# Shaping a nanobody against toxin HigB-2

The surface of the bacterial toxin HigB-2 covered by this nanobody consisted of helical segments near both ends of the chain, a loop and a small part of a strand. It offered hydrophobic side chains among many charged and polar ones. All structures and binding outcomes described here were computed, not measured.

Target sequence: MHFIETSVFTRRIVELLSDDEYRELQAYLFNFPDAGKLIPGSGGLRKLRWSIAGTGRRGGVRVIYYWVVQQDIILFLFAFRKNERADLTPEQIRALRQVVEKEYP

Starting nanobody: QLQLQESGPGLVKPSETLSLTCTVSGGSILRVYQFLGWIRQPPGKGLEWIGHIDGDRRTYYEPSLENRVTISVDTSKNQFSLKLSSVTAADTAVYYCARLDFTSNSNHRGQGTLVTVSS

Modelled complex:
Amino acid sequence: MHFIETSVFTRRIVELLSDDEYRELQAYLFNFPDAGKLIPGSGGLRKLRWSIAGTGRRGGVRVIYYWVVQQDIILFLFAFRKNERADLTPEQIRALRQVVEKEYP
Amino acid sequence: QLQLQESGPGLVKPSETLSLTCTVSGGSILRVYQFLGWIRQPPGKGLEWIGHIDGDRRTYYEPSLENRVTISVDTSKNQFSLKLSSVTAADTAVYYCARLDFTSNSNHRGQGTLVTVSS
């Protein structure tokens, strides 16, 4: 399995997770690539609720990704903390879908 | 306060290139968590996404428009632009520029400008 990142994900994830915490997220999706809930109307984008282990924090991270089943690729699209914002807007979801359509038409 | 304003010709002849500029005021144009994009609404239809440019200047376009559309940024003027080539009457729409900020629900859209494709 390969993990690929958008520019907004790459920059955000270093603010949200330590390197070890990010490796745990990758290991989880390696074993359970369909764990994220499908976002209705998004063309297959998934939202995963991810708990931050060992921090003492109760707020989780939300991870938006796309699973390219035939190529066994996880494309990480964006991530955010639940307590810092609401879910992505329809406009934001559409823009992330355009990234998927360019990379995996 | 951040504001976006579309500018450009309201009338374009068939087969020519539609060209619009979005001027951003009250903030920096290209930040790491932002997409700059264009949306249109043809008469009697819903909103259609055209495409966007990200903080690394990568461009992403709707597949049906990909061969005709270019989005570019001029950071020195705090502007970004849309060019849509080989227009037909089907490209008549209200065109909106937008800035999507992924760190919040704070998305900004211009007021829109009507572009008519006619002889």
């Amino acid at each position: 399995m390969h993990f690929i990142e958008t520019s907004v994900f790459t920059r955000r994830i270093v603010e949200l997770l330590s390197d070890d915490e990010y490796r745990e997220l990758q290991a989880y999706l390696f074993n359970f690539p369909d764990a994220g809930k499908l976002i209705p109307g998004s063309g297959g984008l998934r939202k995963l609720r991810w708990s931050i282990a060992g921090t003492g924090r109760r707020g989780g991270v939300r991870v938006i990704y796309y699973w390219v089943v035939q190529q066994d690729i996880i494309l990480f699209l964006f991530a955010f903390r639940k307590n810092e914002r609401a879910d992505l807007t329809p406009e934001q979801i559409r823009a992330l879908r355009q990234v998927v359509e360019k990379e995996y038409p | 306060q951040l504001q976006l304003q579309e500018s450009g010709p309201g009338l374009v002849k068939p087969s020519e290139t539609l060209s619009l500029t979005c001027t951003v005021s009250g903030g920096s144009i290209l930040r790491v968590y932002q997409f700059l994009g264009w949306i249109r609404q043809p008469p009697g239809k819903g909103l259609e996404w055209i495409g966007h440019i990200d903080g690394d200047r990568r461009t992403y376009y709707e597949p049906s428009l990909e061969n005709r559309v270019t989005i570019s940024v001029d950071t020195s003027k705090n502007q970004f632009s849309l060019k849509l080539s080989s227009v037909t009457a089907a490209d008549t729409a209200v065109y909106y520029c937008a800035r999507l900020d992924f760190t919040s629900n704070s998305n900004h859209r211009g007021q829109g400008t009507l572009v008519t494709v006619s002889s």

Residues are numbered sequentially along each chain, without an antibody scheme. Of the nanobody's three binding loops, CDR1 met target Arg11, Arg12 and Glu15, CDR2 reached target Ser7, Gln98 and Lys102, and CDR3 lay against target Phe78, Arg85 and Gln92. Each candidate was made from the best design so far and compared with it.

## D54T

Binder Asp54, in CDR2, hydrogen-bonded to target Ser7. Swapping it for threonine was predicted to be harmless but no improvement, and aspartate stayed. Thr54 made no lasting contact, and binder Asp56 lost its salt bridge to target Arg11. New contacts from binder Tyr33 to target Val8 and Arg12 may have compensated.

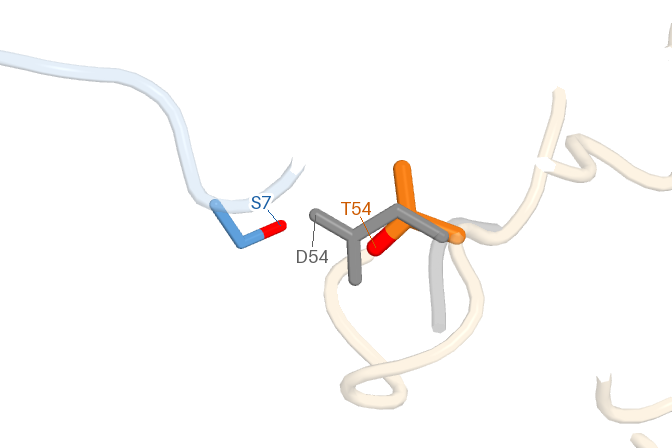
D54T beside target Ser7, with the old side chain gray, the new one orange and the target blue. The close-ups each come from a single predicted structure, whose polar contacts are dashed; some don't hold up in repeat predictions, and the text doesn't count them.

## Y60R and F102Y

Binder Tyr60, in CDR2, rested against target Gln98, Val99 and Lys102, while binder Phe102, in CDR3, touched target Phe78, Gln92 and Leu96. Together, the swaps were predicted to weaken binding greatly and were dropped. No reliable arrangement of the complex emerged. Both added polarity at partly hydrophobic sites, so either could have been responsible.

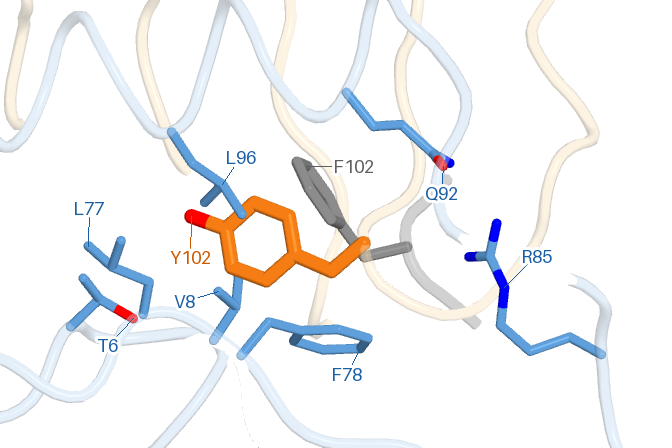
F102Y overlaid on the earlier design's pose, near target Val8, Phe78, Gln92 and Leu96.

## D101Q

Binder Asp101, in CDR3, hydrogen-bonded through its backbone to target Gln92. With glutamine there, computed binding went down, and the swap was discarded. The nanobody's placement was uncertain. Since glutamine offers the same backbone atoms, the aspartate side chain may have mattered through its charge or by shaping the loop.

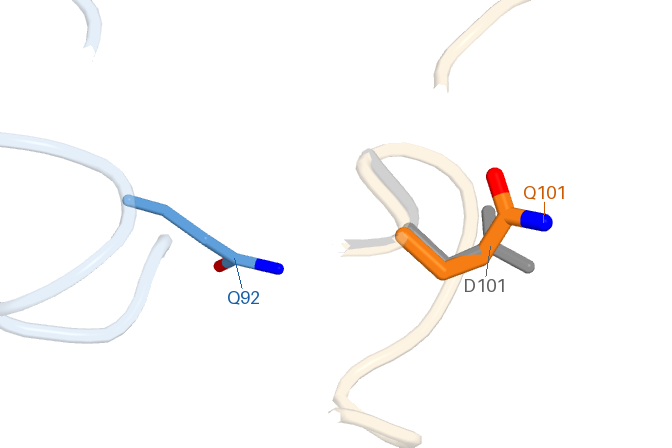
D101Q beside target Gln92.

## T103Y

Binder Thr103, in CDR3, only grazed target Arg85. Tyrosine left predicted affinity about the same and was not kept. The ring merely brushed target Arg12, Glu15 and Arg85, while neighboring binder residues gained some contacts and lost others. The extra bulk apparently found little to grip.

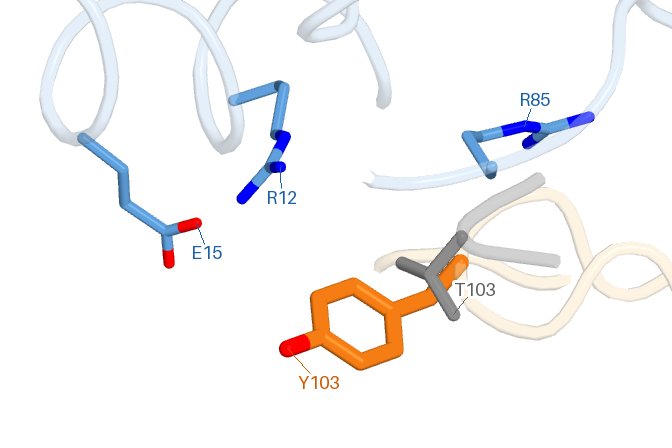
T103Y near target Arg12, Glu15 and Arg85.

## N107D

Binder Asn107, in CDR3, hydrogen-bonded to target Thr89 and Gln92. Aspartate was predicted to strengthen binding, and this candidate became the best design so far.

Asp107 kept both bonds despite the nearby negative charge of target Glu91. Elsewhere, binder Asn105 gained a bond to the backbone of target Asp87, and binder Tyr33 added contacts with target Val8 and Arg12. A carboxylate is a strong hydrogen-bond acceptor, which may have outweighed the repulsion.

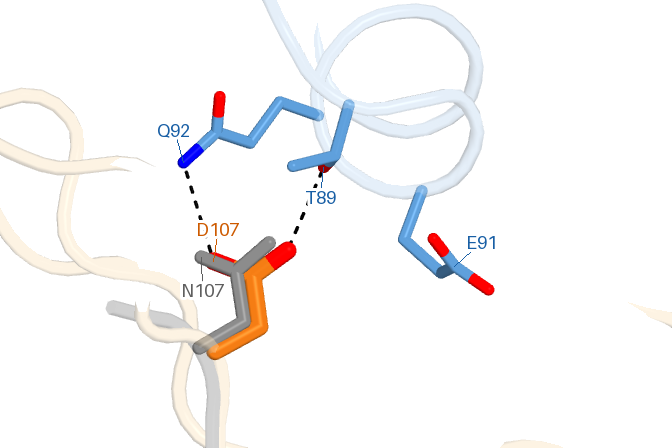
N107D with target Thr89, Glu91 and Gln92.

## D56E

Binder Asp56, in CDR2, formed a salt bridge with target Arg11. Lengthening it to glutamate hardly moved computed binding, so aspartate remained. Glu56 lay against target Ser7 without the bridge, suggesting that this ion pair contributed little overall.

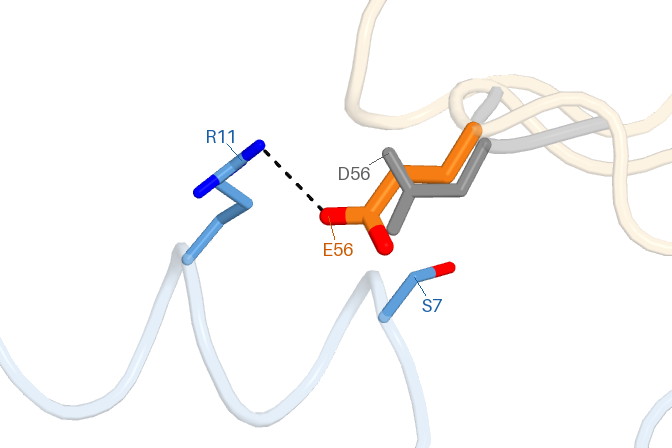
D56E near target Ser7 and Arg11.

## V32F and N105W

Binder Val32, in CDR1, touched target Arg11. Binder Asn105, in CDR3, lay against Ala86 in the target loop and hydrogen-bonded to that loop's Arg85 and Asp87 backbone. The two aromatic swaps were predicted to be very harmful and were rejected. The complex could not be modelled with confidence, though crowding at either site was plausible.

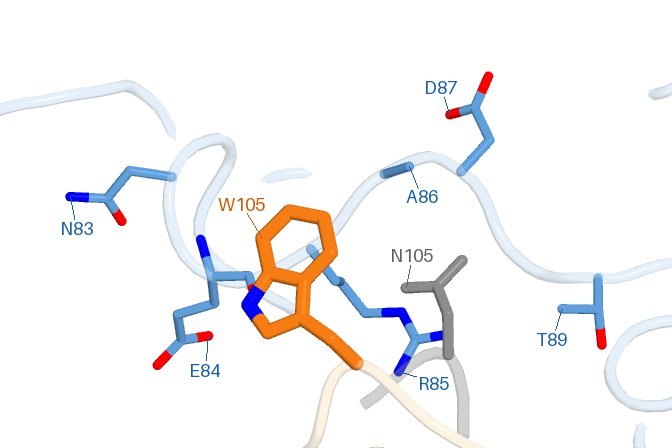
N105W beside target Arg85, Ala86, Asp87 and Thr89.

## N105L

This candidate changed only binder Asn105, replacing the amide that bonded to the target loop with leucine. Predicted affinity decreased sharply, and asparagine stayed. No dependable structure was obtained. Leucine is similar in size but has no hydrogen-bonding side chain, so polarity probably mattered here.

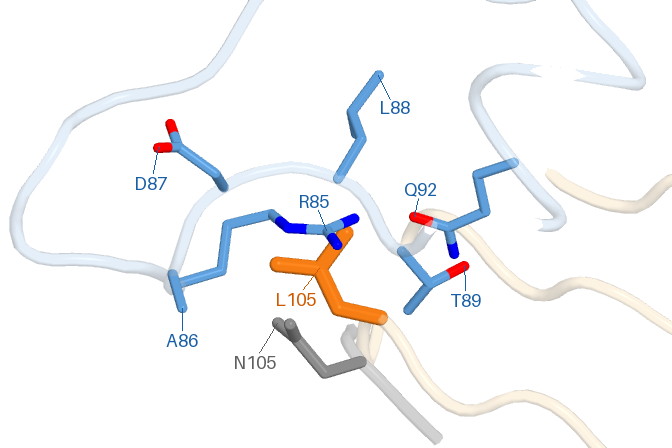
N105L overlaid on the earlier design's pose, near target Arg85, Ala86 and Asp87.

## N105P

Proline next replaced binder Asn105, the partner of target Arg85, Ala86 and Asp87. The swap was predicted to destabilize the complex and was set aside. Pro105 only skimmed target Arg85 and Thr89, and binder Asp56 lost its salt bridge. As with leucine, removing the amide's hydrogen bonds was a likely cause.

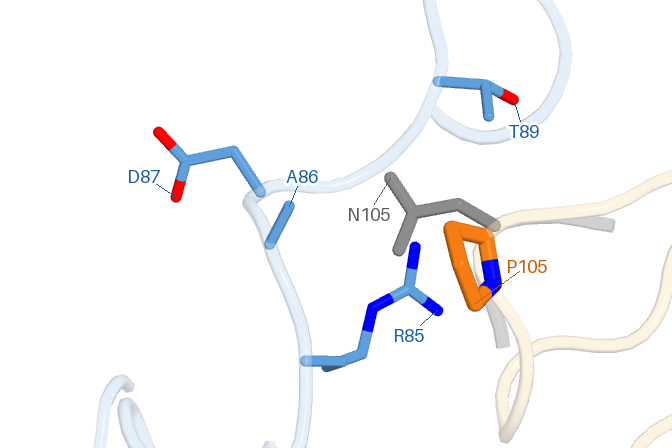
N105P with target Arg85, Ala86, Asp87 and Thr89.

## Y33D and L100V

Binder Tyr33, in CDR1, lay across target Val8, Arg11, Arg12 and Phe78 and hydrogen-bonded to target Glu15. Binder Leu100, in CDR3, touched target Glu91 and Gln92. With both shortened, computed binding went down steeply, and neither swap was kept.

Asp33 scarcely reached target Val8 and Arg11, and Val100 retained only target Gln92. A new salt bridge from binder Arg109 to target Glu91 apparently could not repay the lost packing, although each swap's share remained unknown.

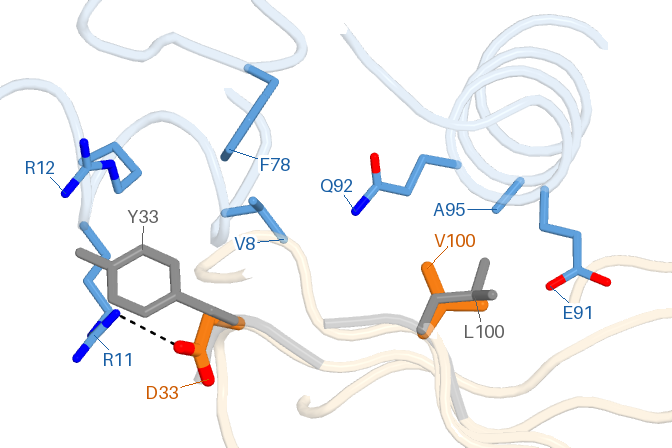
Y33D and L100V with target Val8, Arg11, Arg12, Phe78, Glu91 and Gln92.

## F102L

The ring of binder Phe102 sat against target Phe78, Gln92 and Leu96, and its backbone bonded to target Arg85. With leucine, predicted affinity increased, and the swap was carried forward alongside N107D.

Leu102 preserved those contacts and also reached target Val8, although binder Tyr33 lost some contacts with target Arg11 and Arg12. A branched, flexible side chain may have fitted this hydrophobic patch better than a flat ring.

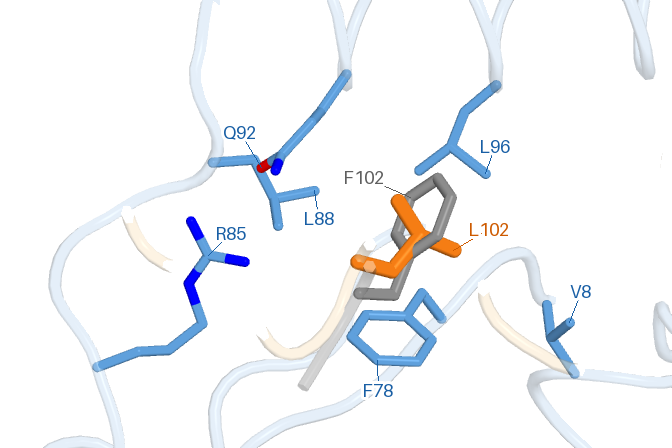
F102L among target Val8, Phe78, Arg85, Gln92 and Leu96.

## F35L and G55A

Binder Phe35, in CDR1, touched target Ala95, while binder Gly55, in CDR2, had no consistent target partner. The pair of swaps was predicted to stabilize the complex, and both entered the best design so far.

Leu35 only brushed target Ala95, and Ala55 still lacked a partner, but binder Tyr33 regained contacts with target Arg12 and Glu15. The benefit may have come indirectly from how the loops settled, and neither swap could be credited alone.

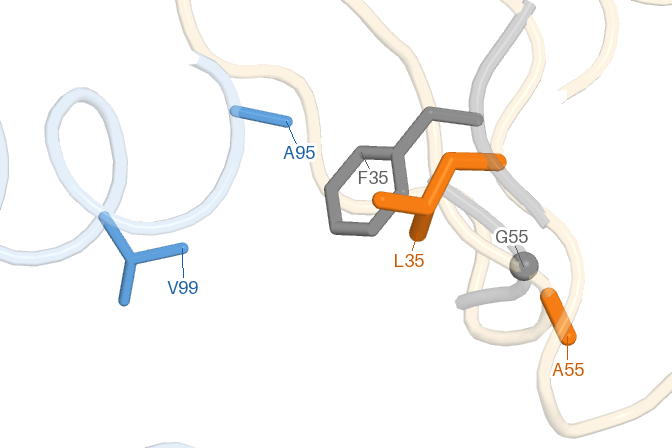
F35L and G55A with target Ala95 and Val99.

## D56E and N105Y

Binder Asp56 now bonded to target Ser7 and Arg11, while binder Asn105 touched target Ala86 and hydrogen-bonded to its backbone. Swapping both was predicted to weaken binding severely, and the candidate was dropped. Its binding geometry was unresolved. Tyrosine was the likelier cause, since D56E had been tolerated earlier and replacements of binder Asn105 had not.

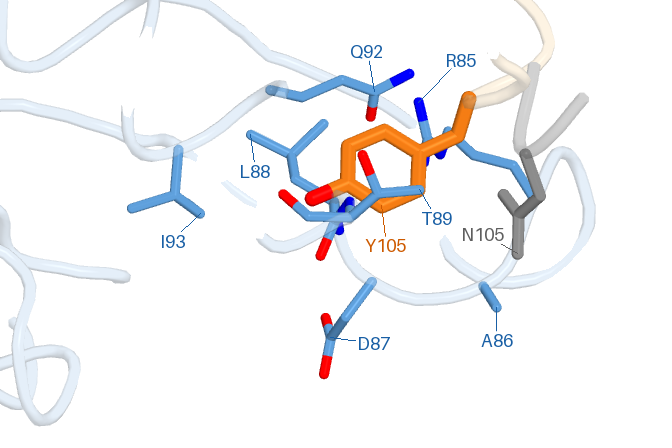
N105Y overlaid on the earlier design's pose, near target Arg85, Ala86, Asp87 and Gln92.

## L102F

Binder Leu102 touched target Val8, Phe78 and Gln92. Restoring phenylalanine was predicted to be very harmful, so leucine stayed. The ring contacted target Phe78, Gln92 and Leu96 but missed Val8. This agreed with the earlier preference for leucine, although the modest change in contacts did not explain the size of the loss.

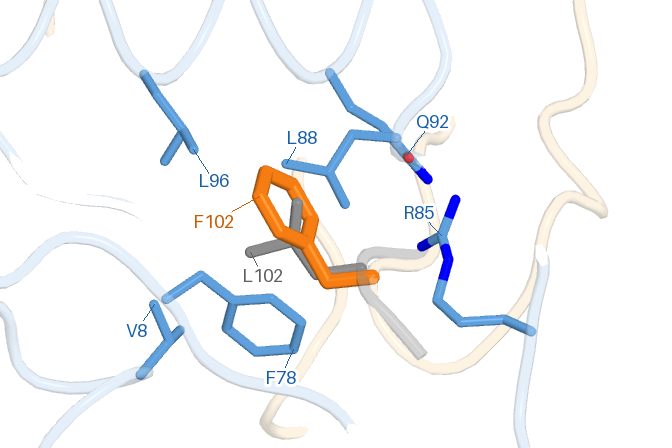
L102F among target Val8, Phe78, Gln92 and Leu96.

## L35N and L102W

Binder Leu35, which grazed target Ala95, became asparagine, and binder Leu102, seated against target Val8 and Phe78, became tryptophan. Computed binding went far down, and both leucines were retained. The model gave no trustworthy placement. Tryptophan may have been too bulky, but the added polarity at binder position 35 could also have contributed.

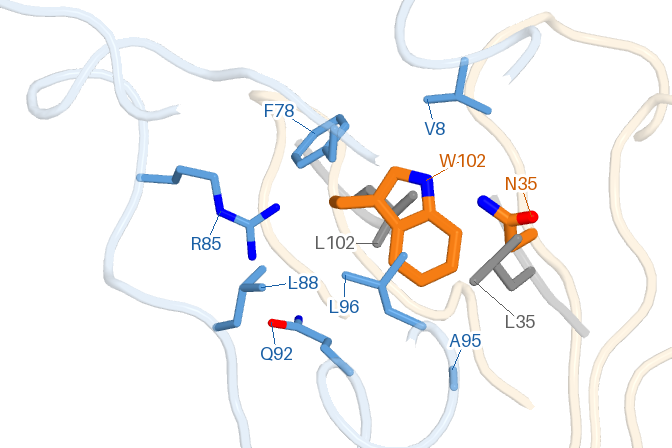
L102W and L35N with target Val8, Phe78, Ala95 and Leu96.

## L100V and S104K

In CDR3, binder Leu100 lay against target Glu91 and Gln92, and the backbone of binder Ser104 bonded to target Arg85 and Gln92. The swaps were predicted to destabilize the complex greatly and were discarded.

Lys104 kept the backbone bonds, while Val100 again lost target Glu91. Reduced packing, a positive charge near target Arg85, or both may have been responsible.

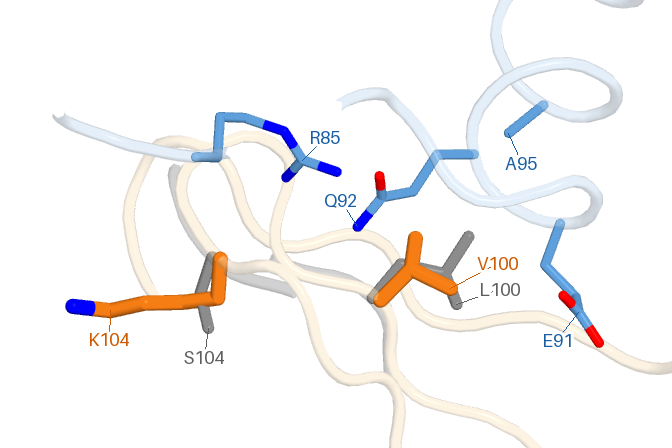
L100V and S104K near target Arg85, Glu91 and Gln92.

## L102V and N105Q

This candidate shortened binder Leu102, which met target Val8, Phe78 and Gln92, and lengthened binder Asn105, which held target Ala86. Predicted affinity decreased greatly, and neither swap survived. The structure was too uncertain to assign contacts. Each swap preserved its residue's chemical class, suggesting that length or shape mattered at one or both positions.

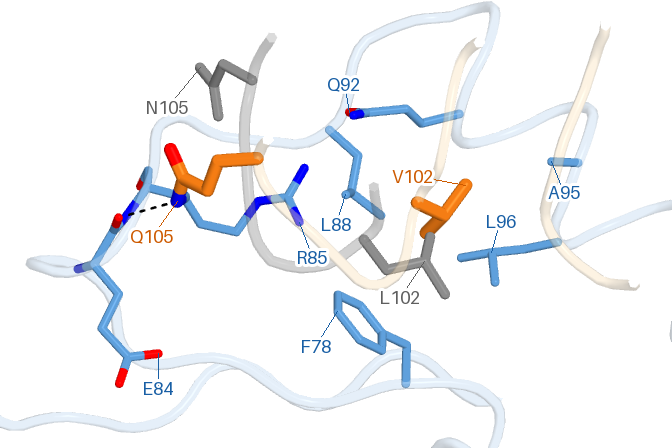
L102V and N105Q with target Phe78, Arg85, Gln92 and Leu96.

## D56E on its own

Binder Asp56, bonded to target Ser7 and Arg11, again became glutamate, this time with binder Asn105 intact. The swap was predicted to be harmless, with no gain, and was not adopted. Glu56 kept the bond to target Ser7 but lost the salt bridge, and binder Leu102 lost contact with target Val8, so neither contact seemed essential. The result also pointed to N105Y as the cause of the earlier paired loss.

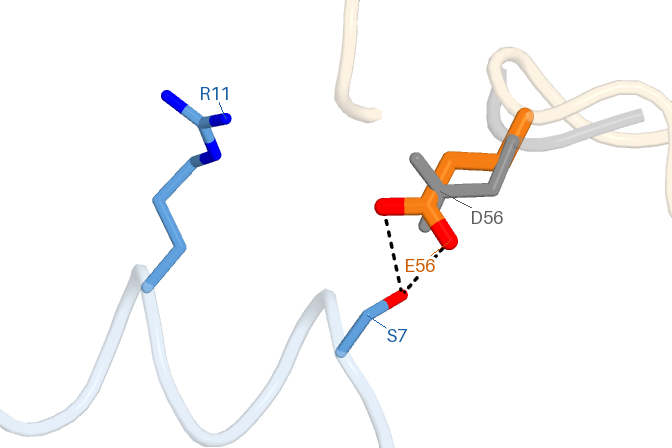
D56E beside target Ser7 and Arg11.

## Y61L and T103Q

Binder Tyr61, in CDR2, lightly touched target Gln98, and binder Thr103 skimmed target Phe78 and Arg85. Together, the swaps were predicted to weaken binding and were rejected. Leu61 had no stable contact, Gln103 only brushed target Arg12 and Arg85, and binder Tyr33 lost its bond to target Glu15. An indirect effect was plausible but could not be assigned to either swap.

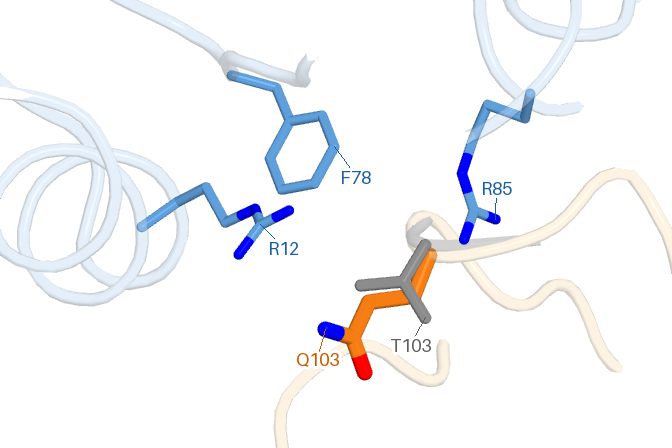
T103Q near target Arg12, Phe78 and Arg85.

## The resulting design and the target's preferences

The best design overall carried F35L, G55A, F102L and N107D. Its predicted binding was far stronger than that of the starting nanobody, and its interface was modelled with moderate confidence.

Final nanobody: QLQLQESGPGLVKPSETLSLTCTVSGGSILRVYQLLGWIRQPPGKGLEWIGHIDADRRTYYEPSLENRVTISVDTSKNQFSLKLSSVTAADTAVYYCARLDLTSNSDHRGQGTLVTVSS

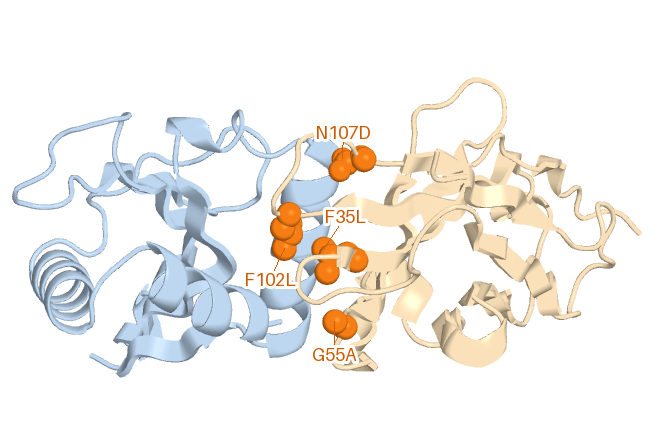
The whole final complex, with the target pale blue, the binder pale orange and the side chains that differ from the start as orange spheres.

The predictions favored a closely fitted CDR3. Binder position 102 preferred leucine to phenylalanine against the hydrophobic patch around target Phe78. Binder position 105 preferred asparagine, a short hydrogen-bonding partner for the target loop, and binder position 107 preferred aspartate facing target Thr89 and Gln92. Backbone bonds from CDR3 to target Arg85 and Gln92 accompanied these side-chain contacts.

Around them, binder Tyr33 covered the target's N-terminal helix, while binder Trp49, His52, Tyr60 and Leu100 lined its C-terminal helix. The predictions favored keeping aromatic rings at binder positions 33 and 60 and leucine at 100, although these were changed only in paired swaps, and positions 49 and 52 went untested. Binder Leu35 and Ala55 were favored as a pair.

Binder positions 54, 56 and 103 tolerated the single swaps tried without benefiting. The predictions argued against glutamine in place of binder Asp101, aromatic bulk at binder position 102, and hydrophobic or bulky replacements for binder Asn105.